Side-chain swaps in an antibody Fv directed at a Ruficoccus gamma-glutamylcyclotransferase

The target was gamma-glutamylcyclotransferase from Ruficoccus, or possibly one domain of it: MRVFVYGTLKPGGFYWPRYAEGKVTAHQPARTRGLLYHLPAGYPALTEGEGWARGTLLTLKDEAALAGFDELEGYRIGRPPEQNDYQRRKVECEDEHGNSLGPVWAYLMLPEKVREMGGIRIHADTWTGPPV

The starting antibody Fv was: VH: QVQLQQSDAELVKPGASVKISCKASGYSLTNYEIHWVKQKPEQGLEWIGYILASRDIIKYNEKFKGKATLTADKSSSTAYMQLNSLTSEDSAVYFCKMMPIDYWGQGTTLTVSS VL: DIVMTQSQKFMSTSLGNRVSVTCKASQNAGNYLAWFQQKPGQSPKTLIYSASNRFSGVPDRFTGSGSGTDFTLTINNVQSEDLAEYFCQQLYSLPYTFGGGTKLEIK

Backbone model:
Amino acid sequence: MRVFVYGTLKPGGFYWPRYAEGKVTAHQPARTRGLLYHLPAGYPALTEGEGWARGTLLTLKDEAALAGFDELEGYRIGRPPEQNDYQRRKVECEDEHGNSLGPVWAYLMLPEKVREMGGIRIHADTWTGPPV
Amino acid sequence: QVQLQQSDAELVKPGASVKISCKASGYSLTNYEIHWVKQKPEQGLEWIGYILASRDIIKYNEKFKGKATLTADKSSSTAYMQLNSLTSEDSAVYFCKMMPIDYWGQGTTLTVSS
Amino acid sequence: DIVMTQSQKFMSTSLGNRVSVTCKASQNAGNYLAWFQQKPGQSPKTLIYSASNRFSGVPDRFTGSGSGTDFTLTINNVQSEDLAEYFCQQLYSLPYTFGGGTKLEIK
């Protein structure tokens, strides 16, 4: 199970100790295509589009770890996308040198929901945490 | 700036229950963790638990299970803590705070007096 | 449970001095540690998160350091408004325990 994360689930992120630590067997810097936003609620969102988002590719121990991520991200299998907070999708992921890491899971938000939540476009390719 | 407004001080009798509220101004509270903290006079701070209402996640310090019940009303952006079977040991100032953006409410003083 | 110990309950200093408040964790807490300031009759105010990052609006004379089990809050050039109690809290594992506090007195 491999998941690209770009927000609070990155190593050192706010939710790492609760959801990722002890459940991640490997991780490396990575990037994917998409448009990155900051939500005033204090966490990021990624939408489809032409742009880049940098983050971390995680290798998860088992499906229970992935289910924990789904819970945190407000995703449920079979629920209509507009009822989820994030939609878990396969994305193409690259290492820092542009080499393919293949398709991996990532959590994306519908553009309409980003707009409704007051998302602010991040033109840099990295979310660095909530402003405090 | 987000501000957390807690309900007014309470004076209650032993054995009663009380429900303390915490409301965020200008933002939806349901997408943040709302943590609750107890402070008795001249004593340290004790972490009670948190609620993340948008995910139906509630975690308690084991010490407060059965004493505290955390809820939230998404439509009013208000979190609540109910304290049951009150004794004088429950007399304290209770704070809410939101995470990961670490802002504190003003505190609610609870006095349990016979 | 991770026990957080602030061994100095009281500290006294003079204006302009440098003071260090320590906090020790009974188990590894990584860098998931926050420092709070509480003045009499007020709610706590966050100073430091993630062991070393200043919260918005906190003067740069407050610095946090350490990781794992040993953490320090340093106040340089102590000002009269720094009269307060200082608490640490670990945010690594449930329950999220606090240190016992250190009261800073300014002569």
């Amino acid at each position: 199970m491999r998941v690209f994360v770009y927000g609070t689930l990155k190593p050192g992120g706010f939710y790492w100790p609760r959801y990722a630590e002890g459940k991640v067997t490997a991780h490396q810097p990575a990037r994917t295509r998409g448009l990155l936003y900051h939500l005033p609620a204090g966490y990021p969102a990624l939408t489809e589009g032409e742009g880049w988002a940098r983050g971390t590719l995680l290798t998860l121990k088992d499906e229970a770890a992935l289910a924990g991520f789904d819970e945190l991200e407000g995703y449920r299998i079979g629920r209509p996308p507009e009822q989820n907070d994030y939609q878990r999708r396969k994305v193409e992921c690259e290492d820092e040198h542009g080499n393919s890491l293949g398709p991996v899971w990532a959590y994306l938000m519908l553009p309409e929901k980003v707009r409704e939540m007051g998302g602010i476009r991040i033109h840099a390719d990295t979310w660095t945490g909530p402003p405090v | 700036q987000v501000q957390l407004q807690q309900s007014d001080a309470e004076l209650v009798k032993p054995g009663a229950s009380v429900k303390i509220s915490c409301k965020a101004s200008g933002y939806s509270l349901t997408n943040y963790e709302i943590h609750w903290v107890k402070q008795k006079p001249e004593q340290g701070l004790e972490w009670i638990g948190y609620i993340l209402a948008s995910r139906d996640i509630i975690k308690y310090n084991e010490k407060f299970k059965g004493k505290a019940t955390l809820t939230a009303d998404k439509s009013s952006s208000t979190a609540y803590m109910q304290l049951n079977s009150l004794t004088s040991e429950d007399s304290a100032v209770y704070f809410c705070k939101m995470m990961p953006i670490d802002y504190w409410g003003q505190g609610t003083t609870l006095t349990v007096s016979s | 449970d991770i026990v957080m110990t602030q061994s100095q309950k009281f500290m006294s200093t003079s204006l302009g001095n440098r003071v260090s408040v320590t906090c020790k964790a009974s188990q590894n807490a990584g860098n998931y540690l926050a420092w709070f300031q509480q003045k009499p009759g007020q709610s706590p105010k966050t100073l430091i998160y993630s062991a070393s990052n200043r919260f918005s609006g906190v003067p740069d004379r407050f610095t946090g350091s350490g990781s794992g089990t040993d953490f320090t809050l340093t106040i340089n050039n102590v000002q009269s408004e720094d009269l307060a109690e200082y608490f640490c809290q670990q945010l690594y594992s449930l329950p999220y325990t606090f240190g016992g506090g250190t009261k800073l007195e300014i002569k």

The site comprised target residues G12 to E21, P40 to Y43, E71 to R76, D85, Y86, K113 to G118 and the end of the chain around V132. Numbering is sequential along each chain; antibody residues are marked VH or VL, and unmarked residues belong to the target. All structures and binding outcomes came from evaluating computer-built interfaces, and none was measured. Each candidate was made from, and compared with, the best design so far, called the template.

The first candidate, VH N31→R, left predicted binding about the same. In CDR-H1, the asparagine had only grazed Y43 and M117. The arginine formed a salt bridge with D85 and rested against M117, but also came near the positive K113, so attraction and repulsion may have cancelled. The template was unchanged.

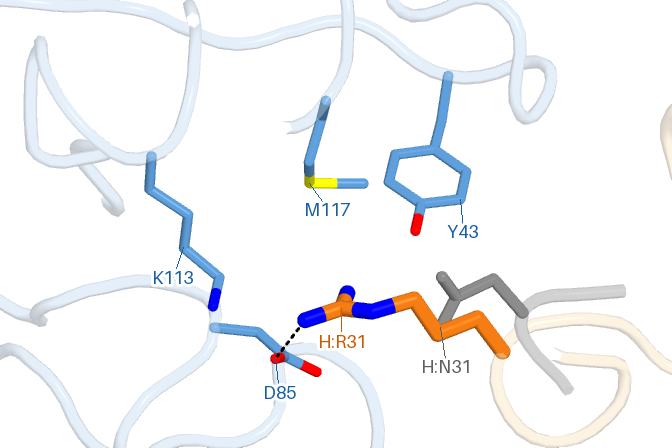
VH N31→R is shown near Y43, D85, K113 and M117, with the old side chain gray, the new one orange and target residues blue. Dashes in these pictures mark polar contacts in a single prediction; the text counts only contacts that most of the models share.

With the framework swap VL Y49→R, predicted binding was stronger. The tyrosine had lain against V132, whereas the arginine only brushed F14 and P130. Elsewhere, the backbone of VH N31 gained a hydrogen bond to Y43. The local contacts did not explain the improvement. This candidate became the template.

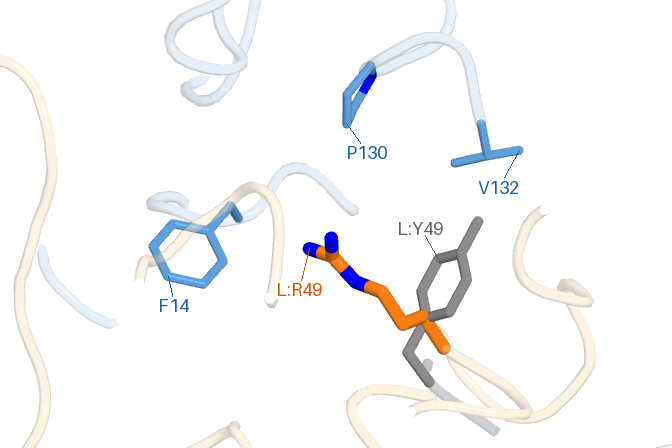
VL Y49→R is shown with F14, P130 and V132.

Combining VL S56→T and VL Y92→F made predicted binding much weaker. Threonine in CDR-L2 touched V132 as serine had. Phenylalanine in CDR-L3 still lay against P17 and E21 but, lacking a hydroxyl, gave up the hydrogen bond to E21. That loss was a plausible cause, although VL Y32 also lost its bond to the G13 backbone and VH N31 its hold on Y43 and M117. Neither swap was kept.

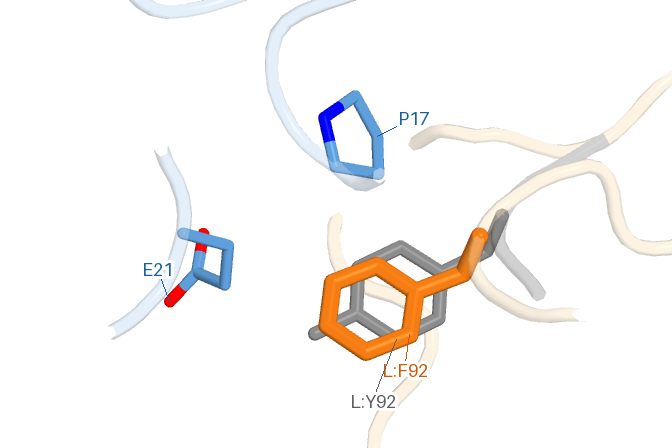
VL Y92→F is shown beside P17 and E21.

Predicted binding was weaker for VH Y32→D together with VL Y96→L. VH Y32 had bonded to the P40 backbone and covered A41, while the short, charged aspartate scarcely reached A41 and Y43. VL Y96, in CDR-L3, had hydrogen-bonded to R18, and leucine made no lasting contact. Losing either ring could have accounted for the decline, and the template stood.

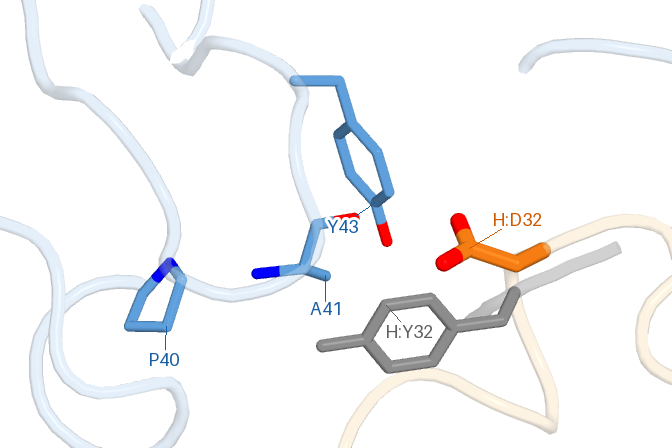
VH Y32→D is shown with P40, A41 and Y43.

The pair VL Y32→N and VL F55→P gave much weaker predicted binding. The CDR-L1 tyrosine had lain along G12, G13 and P17, bonding to the glycine backbones. Glycines leave the main chain accessible to a flat ring, and the smaller asparagine reached only P17. Proline in CDR-L2 also surrendered the phenylalanine's contact with V132. Both swaps were dropped.

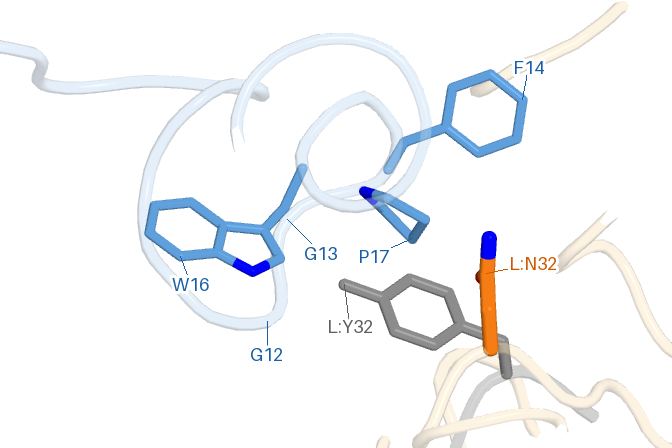
VL Y32→N is shown against G12, G13, F14, W16 and P17.

A candidate carrying VH R55→E and VL L94→F was also much weaker in predicted binding. The CDR-H2 arginine had paired with D85 and donated hydrogen bonds to the backbone of E71 and L72. Glutamate could do neither and placed a negative charge beside D85. This reversal probably outweighed any benefit from the phenylalanine, which met R18 more fully than leucine had. The template was retained.

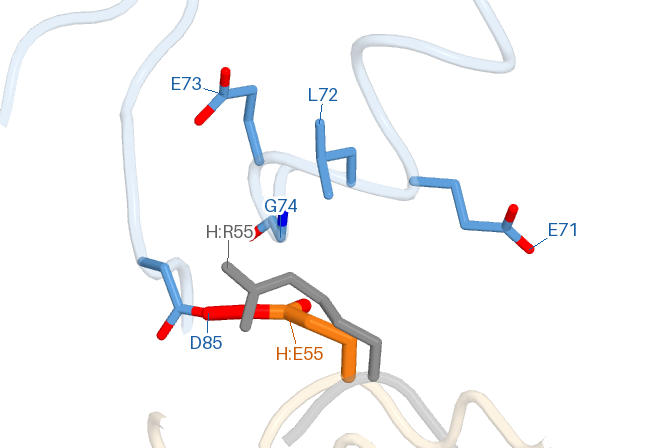
VH R55→E is shown among E71, L72, E73, G74 and D85.

When VH N31→Y was paired with VL Y96→F, predicted binding became much stronger. VH Y31 preserved the backbone bond to Y43 and the M117 contact, and it both lay against and hydrogen-bonded to K113. An uncharged ring seemed to suit this lysine better than arginine had. VL F96 exchanged a hydrogen bond to R18 for packing against it, a contact leucine had not made. VH S54 also gained a bond to D85, and VH R55 one to Y43. The credit could not be divided, and both swaps entered the template.

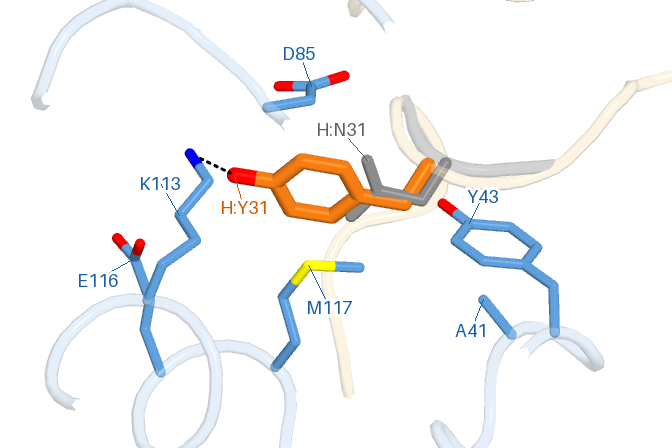
VH N31→Y is shown with Y43, D85, K113, E116 and M117.

VH D56→N with VL Y32→P led to much weaker predicted binding. Neutralizing the CDR-H2 aspartate removed its salt bridge with R76. Proline, which has no hydrogen-bond donor, touched P17 but lost the tyrosine's contacts with G12, G13 and V132. Either loss may have been costly, and the candidate was set aside.

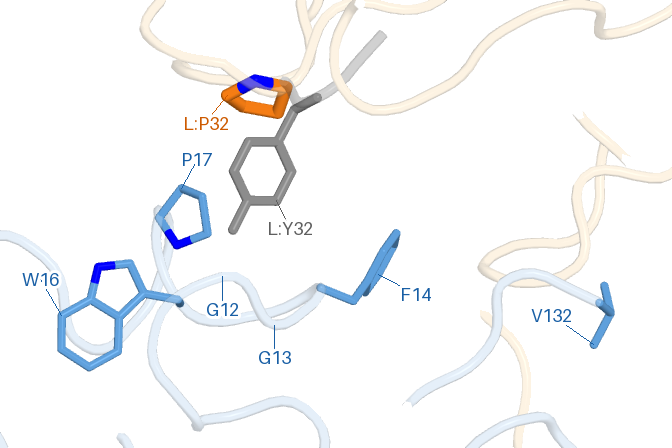
VL Y32→P is shown near G12, G13, P17 and V132.

For VH S54→H and VL N31→G, predicted binding was again much weaker. Histidine in CDR-H2 maintained the serine's bond to D85 and added packing there, while glycine in CDR-L1 lost only a glancing contact with V132. Elsewhere, VH R55 lost its bond to Y43, and VH Y27 left M117 and G118. Added bulk or a more flexible loop may have shifted the fit. Neither swap was adopted.

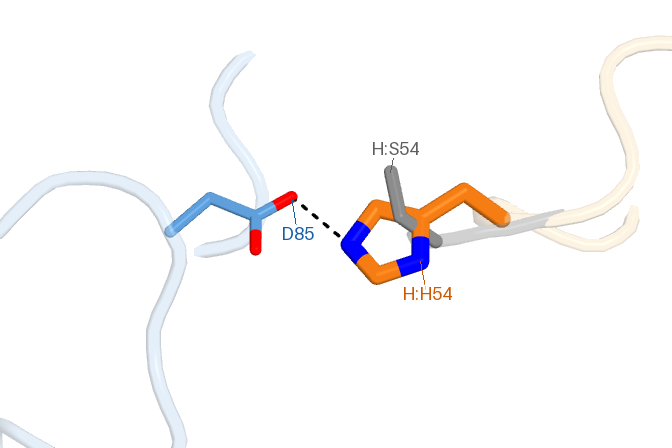
VH S54→H is shown next to D85.

The CDR-H1 swaps VH Y27→F and VH Y31→R together produced weaker predicted binding. Phenylalanine retained none of the tyrosine's contacts with P40, M117 and G118. Arginine again bridged to D85, but replaced the favorable contacts with K113 by a like-charge approach and lost the backbone bond to Y43. Both changes plausibly contributed, and the template kept its tyrosines.

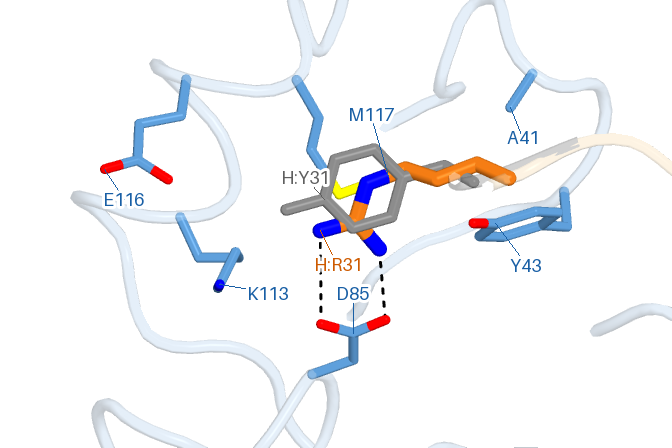
VH Y31→R is shown with Y43, D85, K113, E116 and M117.

Predicted binding was stronger with VH L52→F and VH I101→V. In CDR-H2, leucine had hardly reached Y15, whereas phenylalanine settled against Y43. In CDR-H3, valine skimmed P40, A41 and G42 just as isoleucine had. The new aromatic contact was the likelier explanation, though it was not tested alone. Both swaps were carried forward.

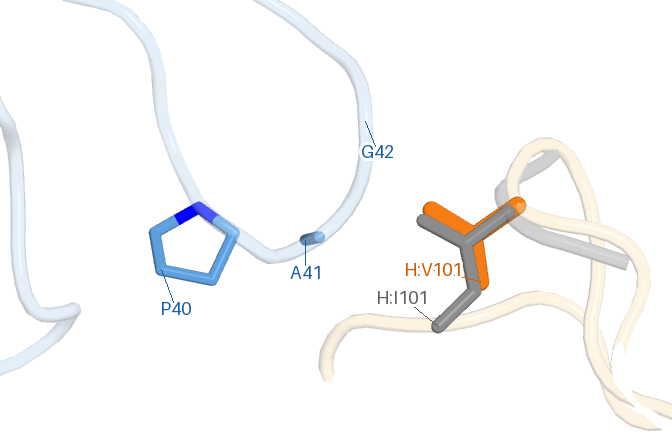
VH I101→V is shown beside P40, A41 and G42.

Introducing VH F52→R and VL Y32→R left predicted binding much weaker. VH R52 bonded to Y15 but abandoned Y43. VL R32 still bonded to the G12 and G13 backbones and touched P17, yet no longer lay against G13 or V132. Hydrogen bonds apparently could not replace ring packing at one or both positions. The template did not change.

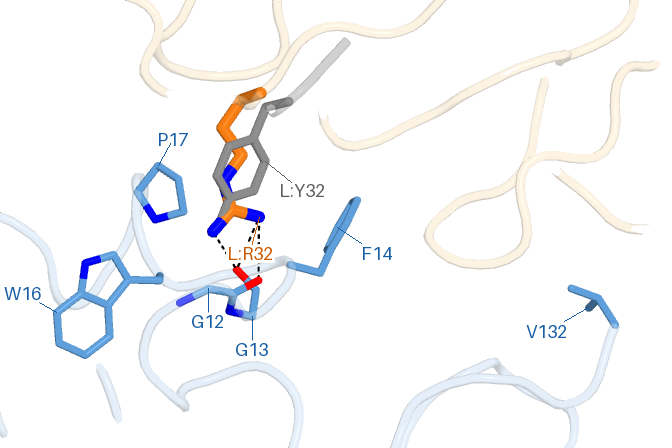
VL Y32→R is shown with G12, G13, P17 and V132.

The combination of VH Y32→W and VL Y32→N gave weaker predicted binding. Tryptophan stayed on A41 and added a bond to its backbone, but asparagine once more reached only P17, and VH F52 lost contact with Y43. These losses may have masked any value in the tryptophan. Both swaps were rejected.

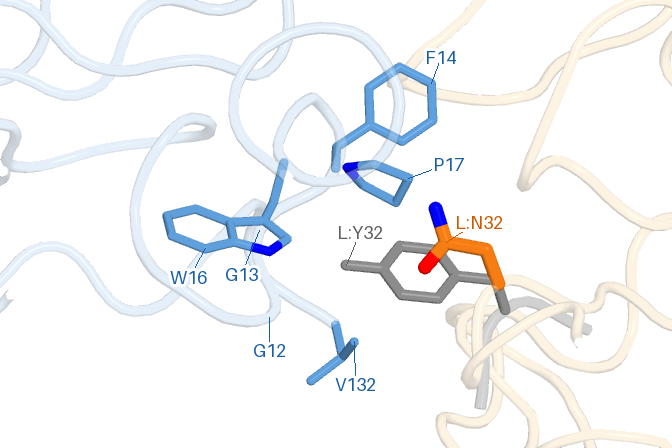
VL Y32→N is shown near G12, G13, P17 and V132.

On its own, VH S54→Y made predicted binding much weaker. Tyrosine kept the bond to D85, packed against it and bonded to K113 as well, while VH Y27 lost contact with M117. The added contacts did not explain the decline, but together with the histidine result it suggested that this position favored a small side chain. The serine remained.

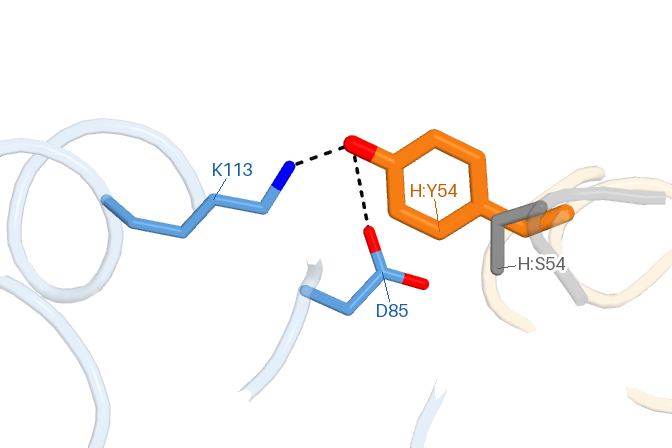
VH S54→Y is shown with D85 and K113.

The best design carried VH N31→Y, VH L52→F, VH I101→V, VL Y49→R and VL Y96→F, and its predicted binding was much stronger than at the start. In its confidently modelled interface, VL R49 bonded to the backbone of P131 and V132, a possible clue to that swap's benefit.

Its sequence was: VH: QVQLQQSDAELVKPGASVKISCKASGYSLTYYEIHWVKQKPEQGLEWIGYIFASRDIIKYNEKFKGKATLTADKSSSTAYMQLNSLTSEDSAVYFCKMMPVDYWGQGTTLTVSS VL: DIVMTQSQKFMSTSLGNRVSVTCKASQNAGNYLAWFQQKPGQSPKTLIRSASNRFSGVPDRFTGSGSGTDFTLTINNVQSEDLAEYFCQQLYSLPFTFGGGTKLEIK

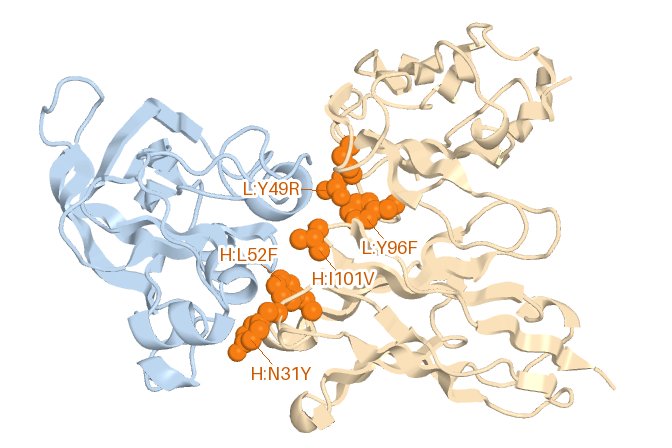
The final complex is shown with the target pale blue, the binder pale orange and side chains that differ from the start as orange spheres.

Taken together, the predictions favored aromatic side chains over much of this site: tyrosine at VL 32 along G12, G13 and P17, at VL 92 beside E21 and at VH 31 against K113 and M117, with phenylalanine at VH 52 on Y43 and at VL 96 on R18. VH Y27 and VH Y32 covered P40 and A41. The favored designs matched charges through VH R55 with D85, VH D56 with R76 and the unvaried VH E33 with R18, and arginine was preferred to tyrosine at VL 49. Most of these preferences came from paired swaps and remained inferences. The predictions argued against a negative charge at VH 55, a bulky ring at VH 54, removing the hydroxyl of VL Y92, and replacing VL Y32 with asparagine, proline or arginine.